A nanobody against a CaMKII association-domain protein

A glutamate on a short helix stands out at this site, an acidic side chain with leucines close by on either side. It belongs to the target, a Chlorobiaceae protein containing a calcium/calmodulin-dependent protein kinase II (CaMKII) association domain. The structures and binding effects described here are model predictions, and experiments might show otherwise.

Target sequence: MITSTPPAMRYQNAEEVLSEWITGICTGKIEKVEQLYHEQAVLIPTFSPHTVSTTEGIRHYFEQLATRDNLQVRLYEKSLKKQFLGGSAWILSGTYAFEFEVDQLLLTFPSRFTFAVNLEYERPIIHHHSSQLPRNLS

Starting nanobody (VHH): QLQLVESGGGLVQAGGSLRLSCTASGSSDLMGWFRQGPGKEREFVASIYSSGTLTYYADSVKGRFTISRDNAKNTLYLQMNSLKSEDTAVYYCAALRNFVSERSASHWGKGTRVTVSS

In silico complex, binder last:
């Protein structure tokens, strides 16, 4: 039986959830990152071709990502858009970049993201889509 | 060279309020406050992006402290309410590169002392 959390809200706004996610990635606290994802969350991650829809799969994905040297996420804050969906539900969209070192070279992977969050949940991320920027056609 | 100058520290009674300011010589996308209490390691307090809408707070200050900034004046603020003795520390302003930790700080102010008396 999955015990539901009482209605006391752990996060006051969607931006707090994004900040916790960024901080968790940048500090290597992968358990805290995984705990942001609802048990029914869907992750479409930047660095895997597979849609991930289990808690164990999400944890494994971030554990593998965190093995990168000096892993960081840098938010392009001016790209951030927020949409209200009703109740406690929000969409955050924008661009961030994953950065890490390979063979002592810093690599940067700008990625578009969408987070769907419901702030009533202790694990508020319901959906997370993250994909590298496409090449321009021009 | 980015320079950061804090002000507003002082002696205040428990339960009181104080507002810290940090004037920067230029802009930085992410800025924050850290503090170091007597005999303790420096710890994160709060951070804010240049948009003013993305903020993050340490659990120990959430609900009591408010970070804000005035980009026209290149000034960062920390409003501290309901102060407790454990808030006694030197408070440092910092420019951060890309996340909310001491490791990402590229520039530091010299600090301003806050003393909370019982």
């Amino acid at each position: 039986m999955i015990t539901s959390t009482p209605p006391a809200m752990r996060y006051q706004n969607a931006e707090e959830v994004l900040s916790e996610w960024i901080t968790g990635i940048c500090t290597g606290k992968i358990e805290k990152v995984e705990q942001l994802y609802h048990e029914q969350a869907v992750l479409i991650p930047t660095f895997s071709p597979h849609t991930v829809s289990t808690t164990e799969g999400i944890r494994h994905y971030f554990e593998q990502l965190a093995t990168r040297d000096n892993l960081q996420v840098r938010l392009y804050e001016k790209s951030l858009k927020k949409q209200f969906l009703g109740g406690s539900a929000w969409i955050l969209s924008g661009t961030y970049a994953f950065e890490f070192e390979v063979d002592q070279l810093l690599l940067t992977f700008p990625s578009r993201f969408t987070f769907a969050v419901n702030l009533e949940y202790e694990r508020p991320i319901i959906h997370h889509h993250s994909s590298q920027l496409p090449r321009n056609l021009s | 060279q980015l320079q950061l100058v804090e002000s507003g520290g002082g002696l205040v009674q428990a339960g009181g309020s104080l507002r810290l300011s940090c004037t920067a010589s230029g802009s930085s996308d992410l800025m924050g406050w850290f503090r170091q209490g007597p005999g303790k390691e420096r710890e994160f307090v709060a951070s804010i992006y240049s948009s003013g809408t993305l903020t993050y707070y340490a659990d120990s200050v959430k609900g009591r402290f408010t970070i804000s900034r005035d980009n026209a004046k290149n000034t960062l603020y920390l409003q501290m309410n309901s102060l407790k003795s454990e808030d006694t520390a030197v408070y440092y302003c910092a420019a951060l590169r890309n996340f909310v930790s001491e490791r990402s700080a590229s520039h530091w102010g010299k600090g301003t002392r806050v003393t909370v008396s019982s």

Numbering runs sequentially along each chain, not by an antibody scheme. The glutamate is target Glu77. At the start, binder Ser50 and Ser51 hydrogen-bond to it, while binder Tyr49 and Leu54 rest against the nearby leucines. Binder Tyr56, Phe99 and Val100 meet the target helix around Ser19 to Thr23, and binder Asn98 lies on a target strand. Each design is made from, and compared with, the best one so far, called the parent sequence.

The first design combines L54R, N98D and V100L, which make for a far worse predicted binder against the target. In the parent, binder Leu54 touches target Glu15 and Leu80, Asn98 touches target Gln72 and Arg74, and Val100 touches target Thr23. The variant cannot be placed reliably, so its contacts are unknown and no single edit can be blamed.

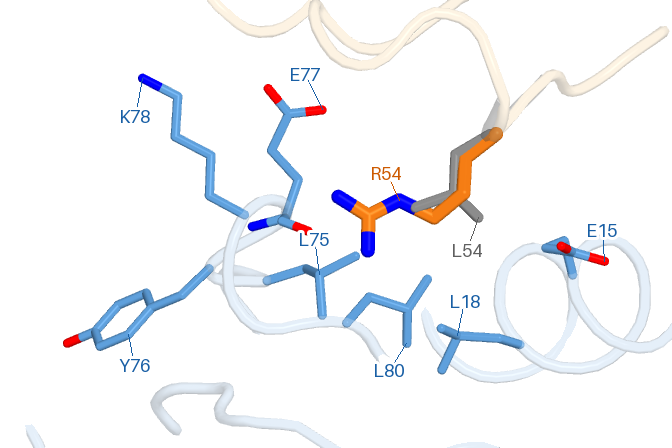
L54R is laid onto the parent's pose, with the old side chain gray, the new one orange, and target residues including Glu15, Leu18 and Leu80 blue. Only one of the repeated predictions is pictured each time, with dashes for its possible hydrogen bonds; the text counts only contacts that most of the models share.

S51K, N98D and V100S together probably impair binding severely. Again no dependable pose emerges. Lysine removes the serine hydroxyl that bonds to target Glu77, and serine offers target Thr23 less nonpolar surface than valine. N98D is shared with the previous design, but neither design isolates it.

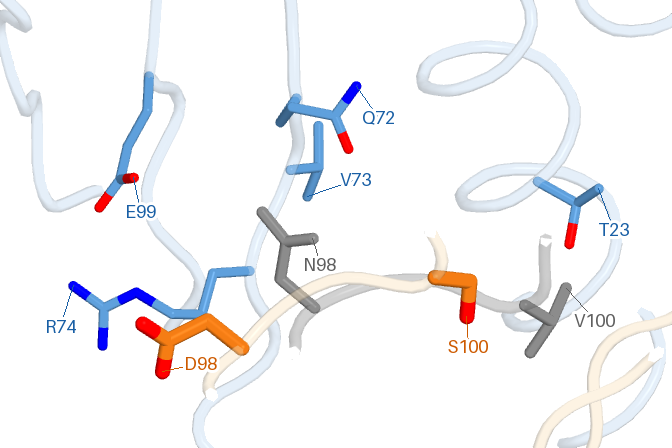
N98D and V100S are shown with target Thr23, Gln72 and Arg74.

When L54Y is introduced alone, the predicted complex is far weaker. Leucine fits against target Glu15 and Leu80, whereas the tyrosine variant finds no convincing position. A reasonable inference is that this spot cannot house a long, rigid ring.

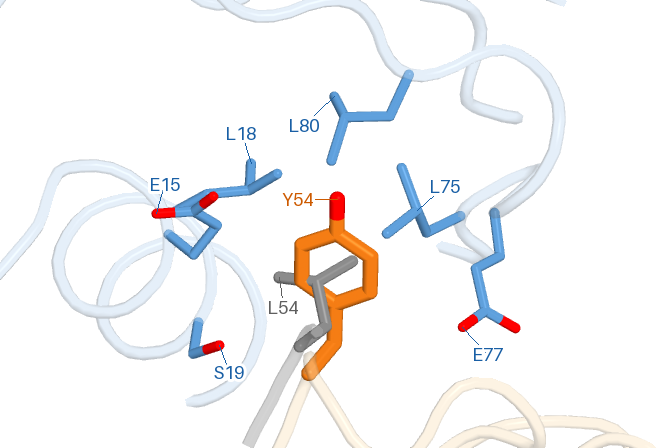
L54Y is shown with target Glu15, Leu18, Leu75 and Leu80.

Carrying Y49R and S51N, the nanobody is probably a much weaker binder than the parent sequence. The edits replace a ring lying on target Leu75 and Glu77 and a hydroxyl bonded to Glu77. Arginine might seem a natural partner for that glutamate, but there is no trustworthy pose to support such a pairing.

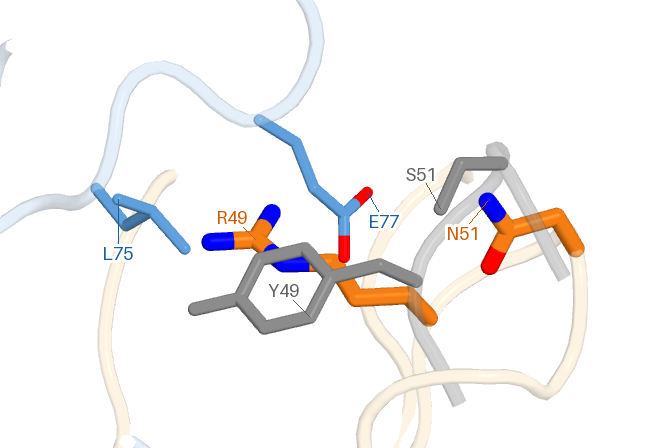
Y49R and S51N are shown with target Leu75 and Glu77.

Set against the parent sequence, D29T, Y49D and S101D give far worse predicted binding. Beforehand, binder Asp29 only grazes target Glu77 and Ser101 has no lasting partner; afterwards, the pose is unresolved. Trading the Tyr49 ring for a negative charge beside target Glu77 is a plausible cause, though the edits are not separated.

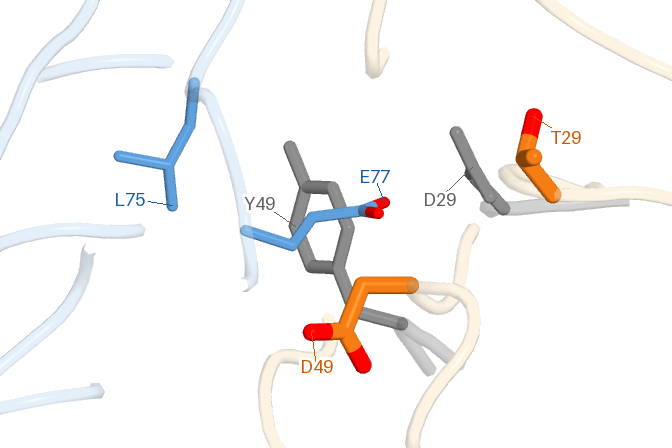
Y49D and D29T are shown with target Leu75 and Glu77.

Against the target, T53I makes for a worse binder in the model. Binder Thr53 has no consistent contact in the parent. Isoleucine reaches target Glu15, and the backbone of binder Thr55 gains a hydrogen bond to target Ser19. These gains do not explain the decline, a reminder that added contacts need not mean a better design.

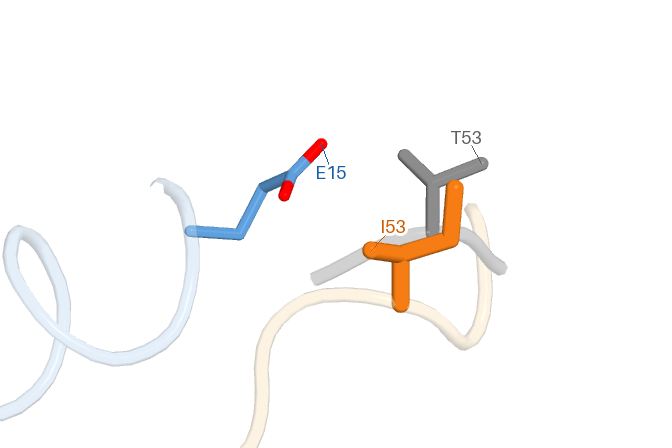
T53I is shown with target Glu15.

S51K, Y56N and R103M probably do great harm to binding. Binder Tyr56 lies along target Ser19, Glu20 and Thr23 and hydrogen-bonds to Glu20, a span that asparagine is probably too short to cover. The Ser51 hydroxyl also goes, as does Arg103, which only brushes target Gln72. With no credible pose, the damage cannot be apportioned.

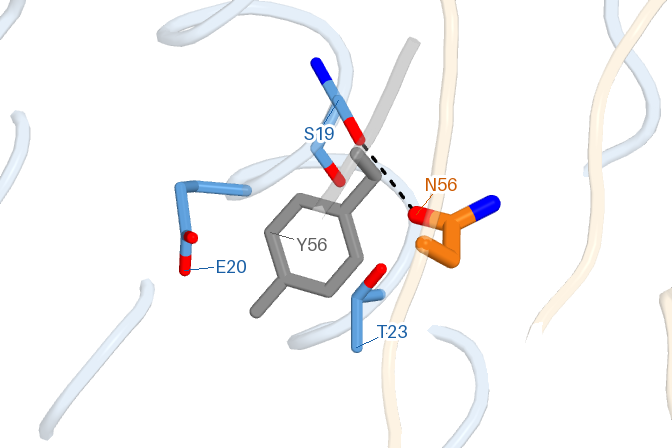
Y56N is shown with target Ser19, Glu20 and Thr23.

When D29E, S50E and N98T are introduced, the modelled complex is tighter. Binder Thr98 keeps the packing on target Gln72 and Arg74 and adds a hydrogen bond to Gln72. Binder Glu29, one carbon longer than aspartate, reaches the backbone of target Glu77 with a hydrogen bond, although this brings like charges together. Binder Glu50 loses serine's side-chain bond to Glu77 but keeps the one made by its own backbone, and binder Leu54 now touches Glu77 too. The credit belongs to the set, and all three edits pass into the new parent sequence.

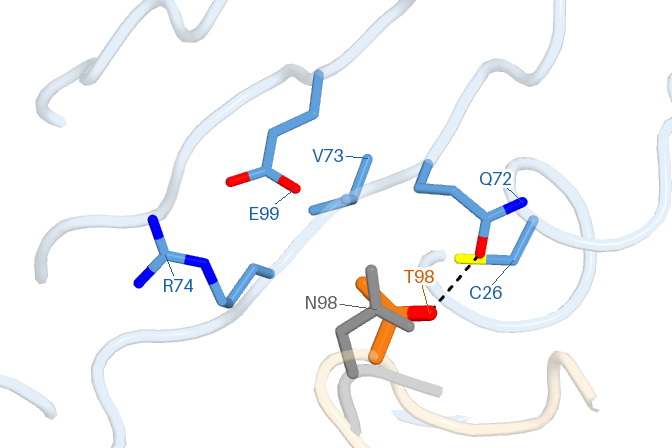
N98T is shown with target Gln72, Val73 and Arg74.

Carrying E29L and F99N, the nanobody probably binds about as well as the parent sequence, which is retained. Leu29 gives up the bond to the backbone of target Glu77. Asn99 exchanges phenylalanine's packing on target Ser19 and Ile22 for a hydrogen bond to target Thr23. Either the old contacts matter little or the changes offset each other.

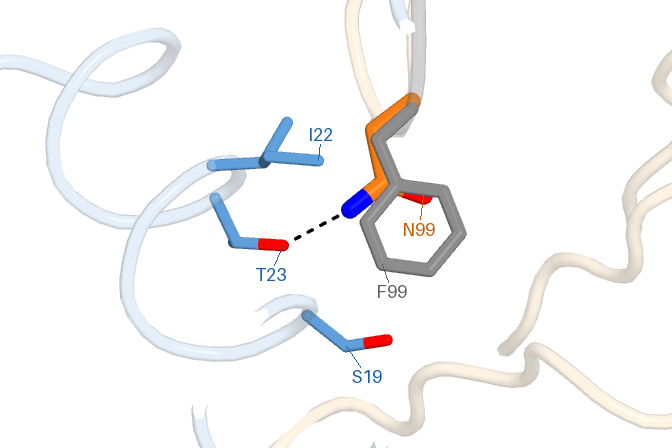
F99N is shown with target Ser19, Ile22 and Thr23.

Compared with the parent sequence, S51Y with Y56F gives better predicted binding. Binder Tyr51 keeps its backbone bond to target Glu77 and replaces serine's side-chain bond with packing on target Glu77 and Lys78. Charged side chains have carbon stems, and a ring can lie against them. Binder Phe56 sits on target Ser19 and Ile22, whereas the parent's tyrosine touches Thr23.

Nearby, the backbones of binder Gly52 and Thr53 gain hydrogen bonds to target Glu77, and binder Tyr49 gains one to the backbone of target Leu75. Binder Glu29 loses its bond to Glu77, and Leu54 its packing there. Both edits are carried forward.

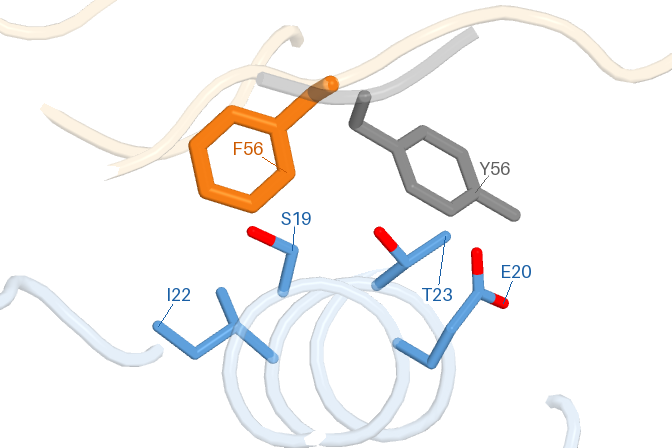
Y56F is shown with target Ser19, Glu20, Ile22 and Thr23.

The reversal F56Y makes for a worse predicted binder against this target. The ring leaves target Ile22 and lies on Ser19, Glu20 and Thr23. Binder Phe99 shifts from target Thr23 and Cys26 toward Ser19, binder Val100 picks up Thr23, and binder Lys62 gains a salt bridge to target Glu16. Since the edit adds only a hydroxyl, a wholly nonpolar ring seems to suit this helix face better.

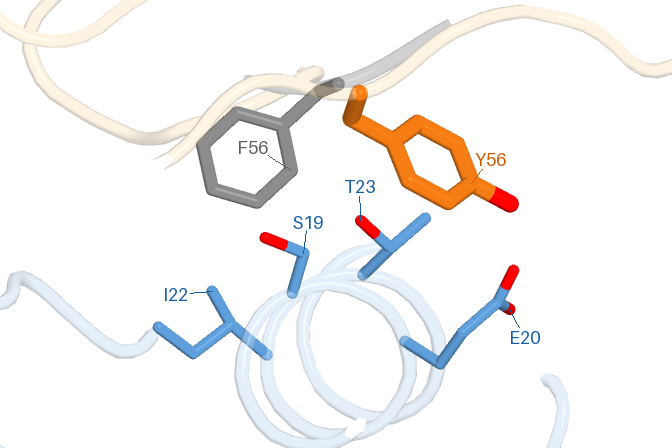
F56Y is shown with target Ser19, Glu20, Ile22 and Thr23.

The other reversal, Y51S, probably impairs binding. Serine recovers its side-chain bond to target Glu77, and binder Glu29 again bonds to that residue's backbone. However, the ring's packing on target Glu77 and Lys78 disappears, along with the bonds from binder Gly52 and Thr53 to Glu77. Tyrosine may therefore help hold the loop around the glutamate. Taken together, the reversals indicate that Tyr51 and Phe56 each contribute.

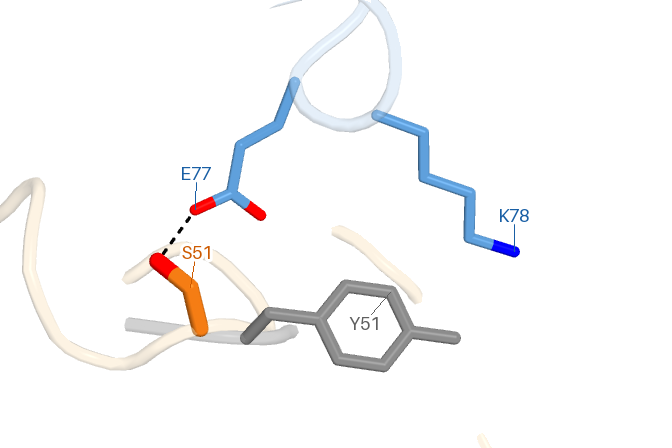
Y51S is shown with target Glu77 and Lys78.

When F99P is introduced, the complex is predicted to be far tighter. Phenylalanine touches target Ile22, Thr23 and Cys26, while proline touches only Ile22, so the contacts do not account for the gain. Proline restricts the backbone and may hold this binder loop in a shape that suits the site, though that is an inference. The edit joins the parent sequence.

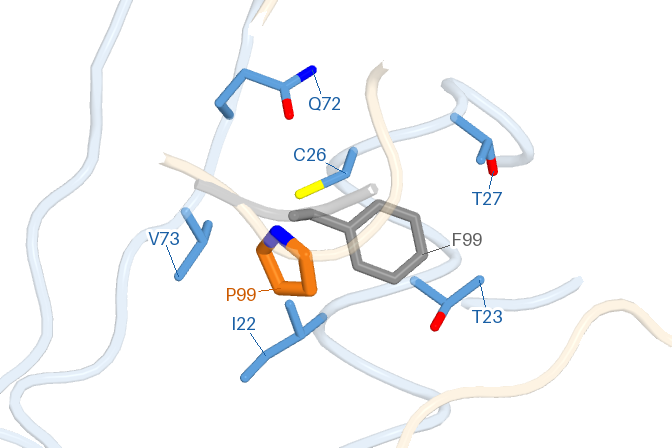
F99P is shown with target Ile22, Thr23 and Cys26.

Carrying Y51W and S101P, the nanobody is probably a weaker binder than the parent sequence. Tryptophan makes the same contacts as tyrosine with target Glu77 and Lys78. Binder Pro101 settles on target Cys26, where serine only skims target Asn70 and Gln72, and binder Val100 moves from Cys26 to target Thr23 and Thr27. Binder Glu29 also nears the like charge of Glu77. The loop shift, the repulsion or the larger ring could each be responsible.

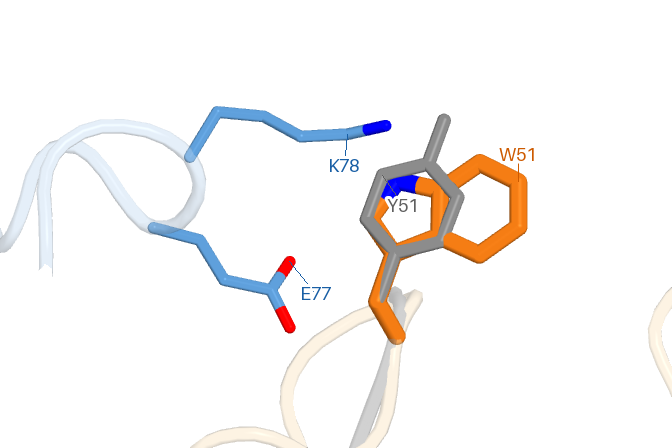
Y51W is shown with target Glu77 and Lys78.

Relative to the parent sequence, which now includes Pro99, F56Y gives worse computed binding. This time both rings rest on target Ser19 and Ile22, so the contacts offer no explanation. The preference for phenylalanine nonetheless holds in both backgrounds, perhaps because the hydroxyl sheds water without finding a hydrogen-bond partner.

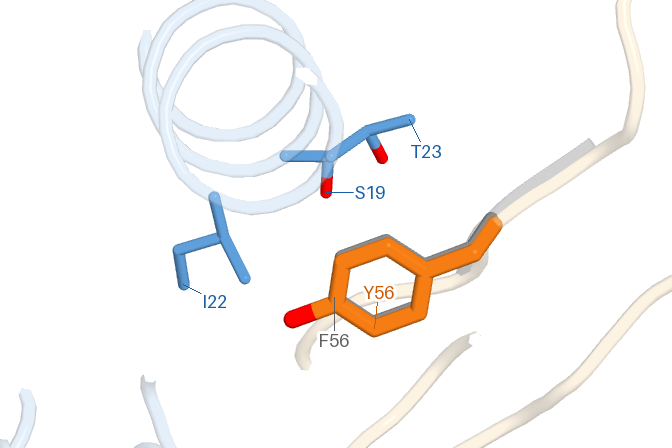
F56Y is shown with target Ser19, Ile22 and Thr23.

Against the target, Y51F, L54E and S101L make for a far worse predicted binder. Phe51 preserves tyrosine's contacts. Leu101 lies on target Cys26 and Gln72, binder Val100 again trades Cys26 for target Thr23, and binder Arg103 gains a hydrogen bond to target Asn70. Glu54 has the same neighbours as leucine, target Glu15, Leu18 and Leu75, which puts a negative charge among greasy side chains and beside another acid. That mismatch is the likeliest cause on chemical grounds, but it is not tested alone.

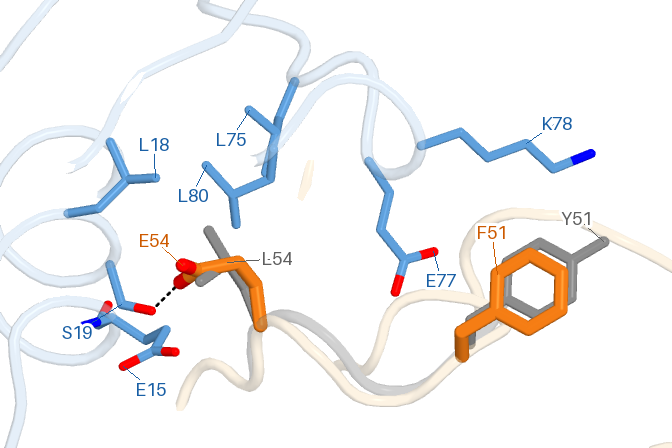
L54E and Y51F are shown with target Glu15, Leu18, Leu75, Glu77 and Lys78.

Y49K probably weakens binding. Lysine keeps the hydrogen bond to the backbone of target Leu75 and still lies against target Glu77, but it loses tyrosine's packing on Leu75 and forms no salt bridge. The ring's broad surface appears to be worth more here than a complementary charge.

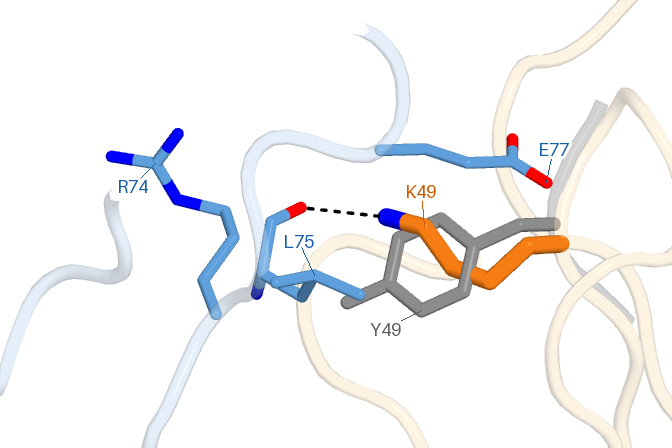
Y49K is shown with target Arg74, Leu75 and Glu77.

The best design overall is the one produced by F99P. It carries D29E, S50E, S51Y, Y56F, N98T and F99P, has a confidently modelled interface, and is predicted to bind far better than the starting nanobody.

Final sequence: QLQLVESGGGLVQAGGSLRLSCTASGSSELMGWFRQGPGKEREFVASIYEYGTLTFYADSVKGRFTISRDNAKNTLYLQMNSLKSEDTAVYYCAALRTPVSERSASHWGKGTRVTVSS

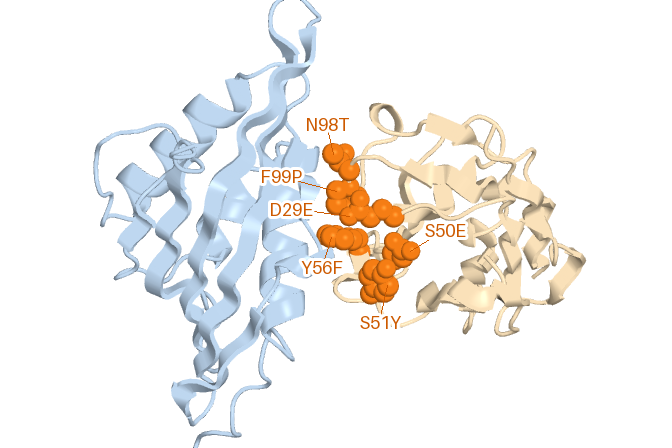
The whole final complex is shown with the target pale blue, the binder pale orange, and the side chains that differ from the start as orange spheres.

The predictions favor a binder whose residues 50 to 53 surround target Glu77 with backbone hydrogen bonds, supported by aromatic side chains: Tyr49 against target Leu75 and Tyr51 against target Glu77 and Lys78. They favor leucine at binder position 54, among target Glu15, Leu18 and Leu75, and phenylalanine at 56, on target Ser19 and Ile22. In the binder's other main contact loop, proline at 99 brings the clearest single gain. Beside it, Thr98 hydrogen-bonds to target Gln72, though its benefit is never isolated, and Val100 covers target Cys26. Salt bridges complete the modelled interface, from binder Asp59 to target Lys32, binder Lys62 to target Glu20, binder Arg97 to target Glu99, and binder Arg103 to target Asp69 and Glu101, but their individual worth is untested.

In the binder, the predictions argue against lysine at 49, serine at 51, isoleucine at 53, and tyrosine at 54 or 56. With less certainty, because the edits come in groups, they also disfavor other charges at 49, a charge at 54, aspartate at 98, and residues at 101 that take Val100's place on target Cys26. Although the site is rich in glutamates, the model prefers backbone hydrogen bonds and well-fitted nonpolar surface to any of the added positive charges tried.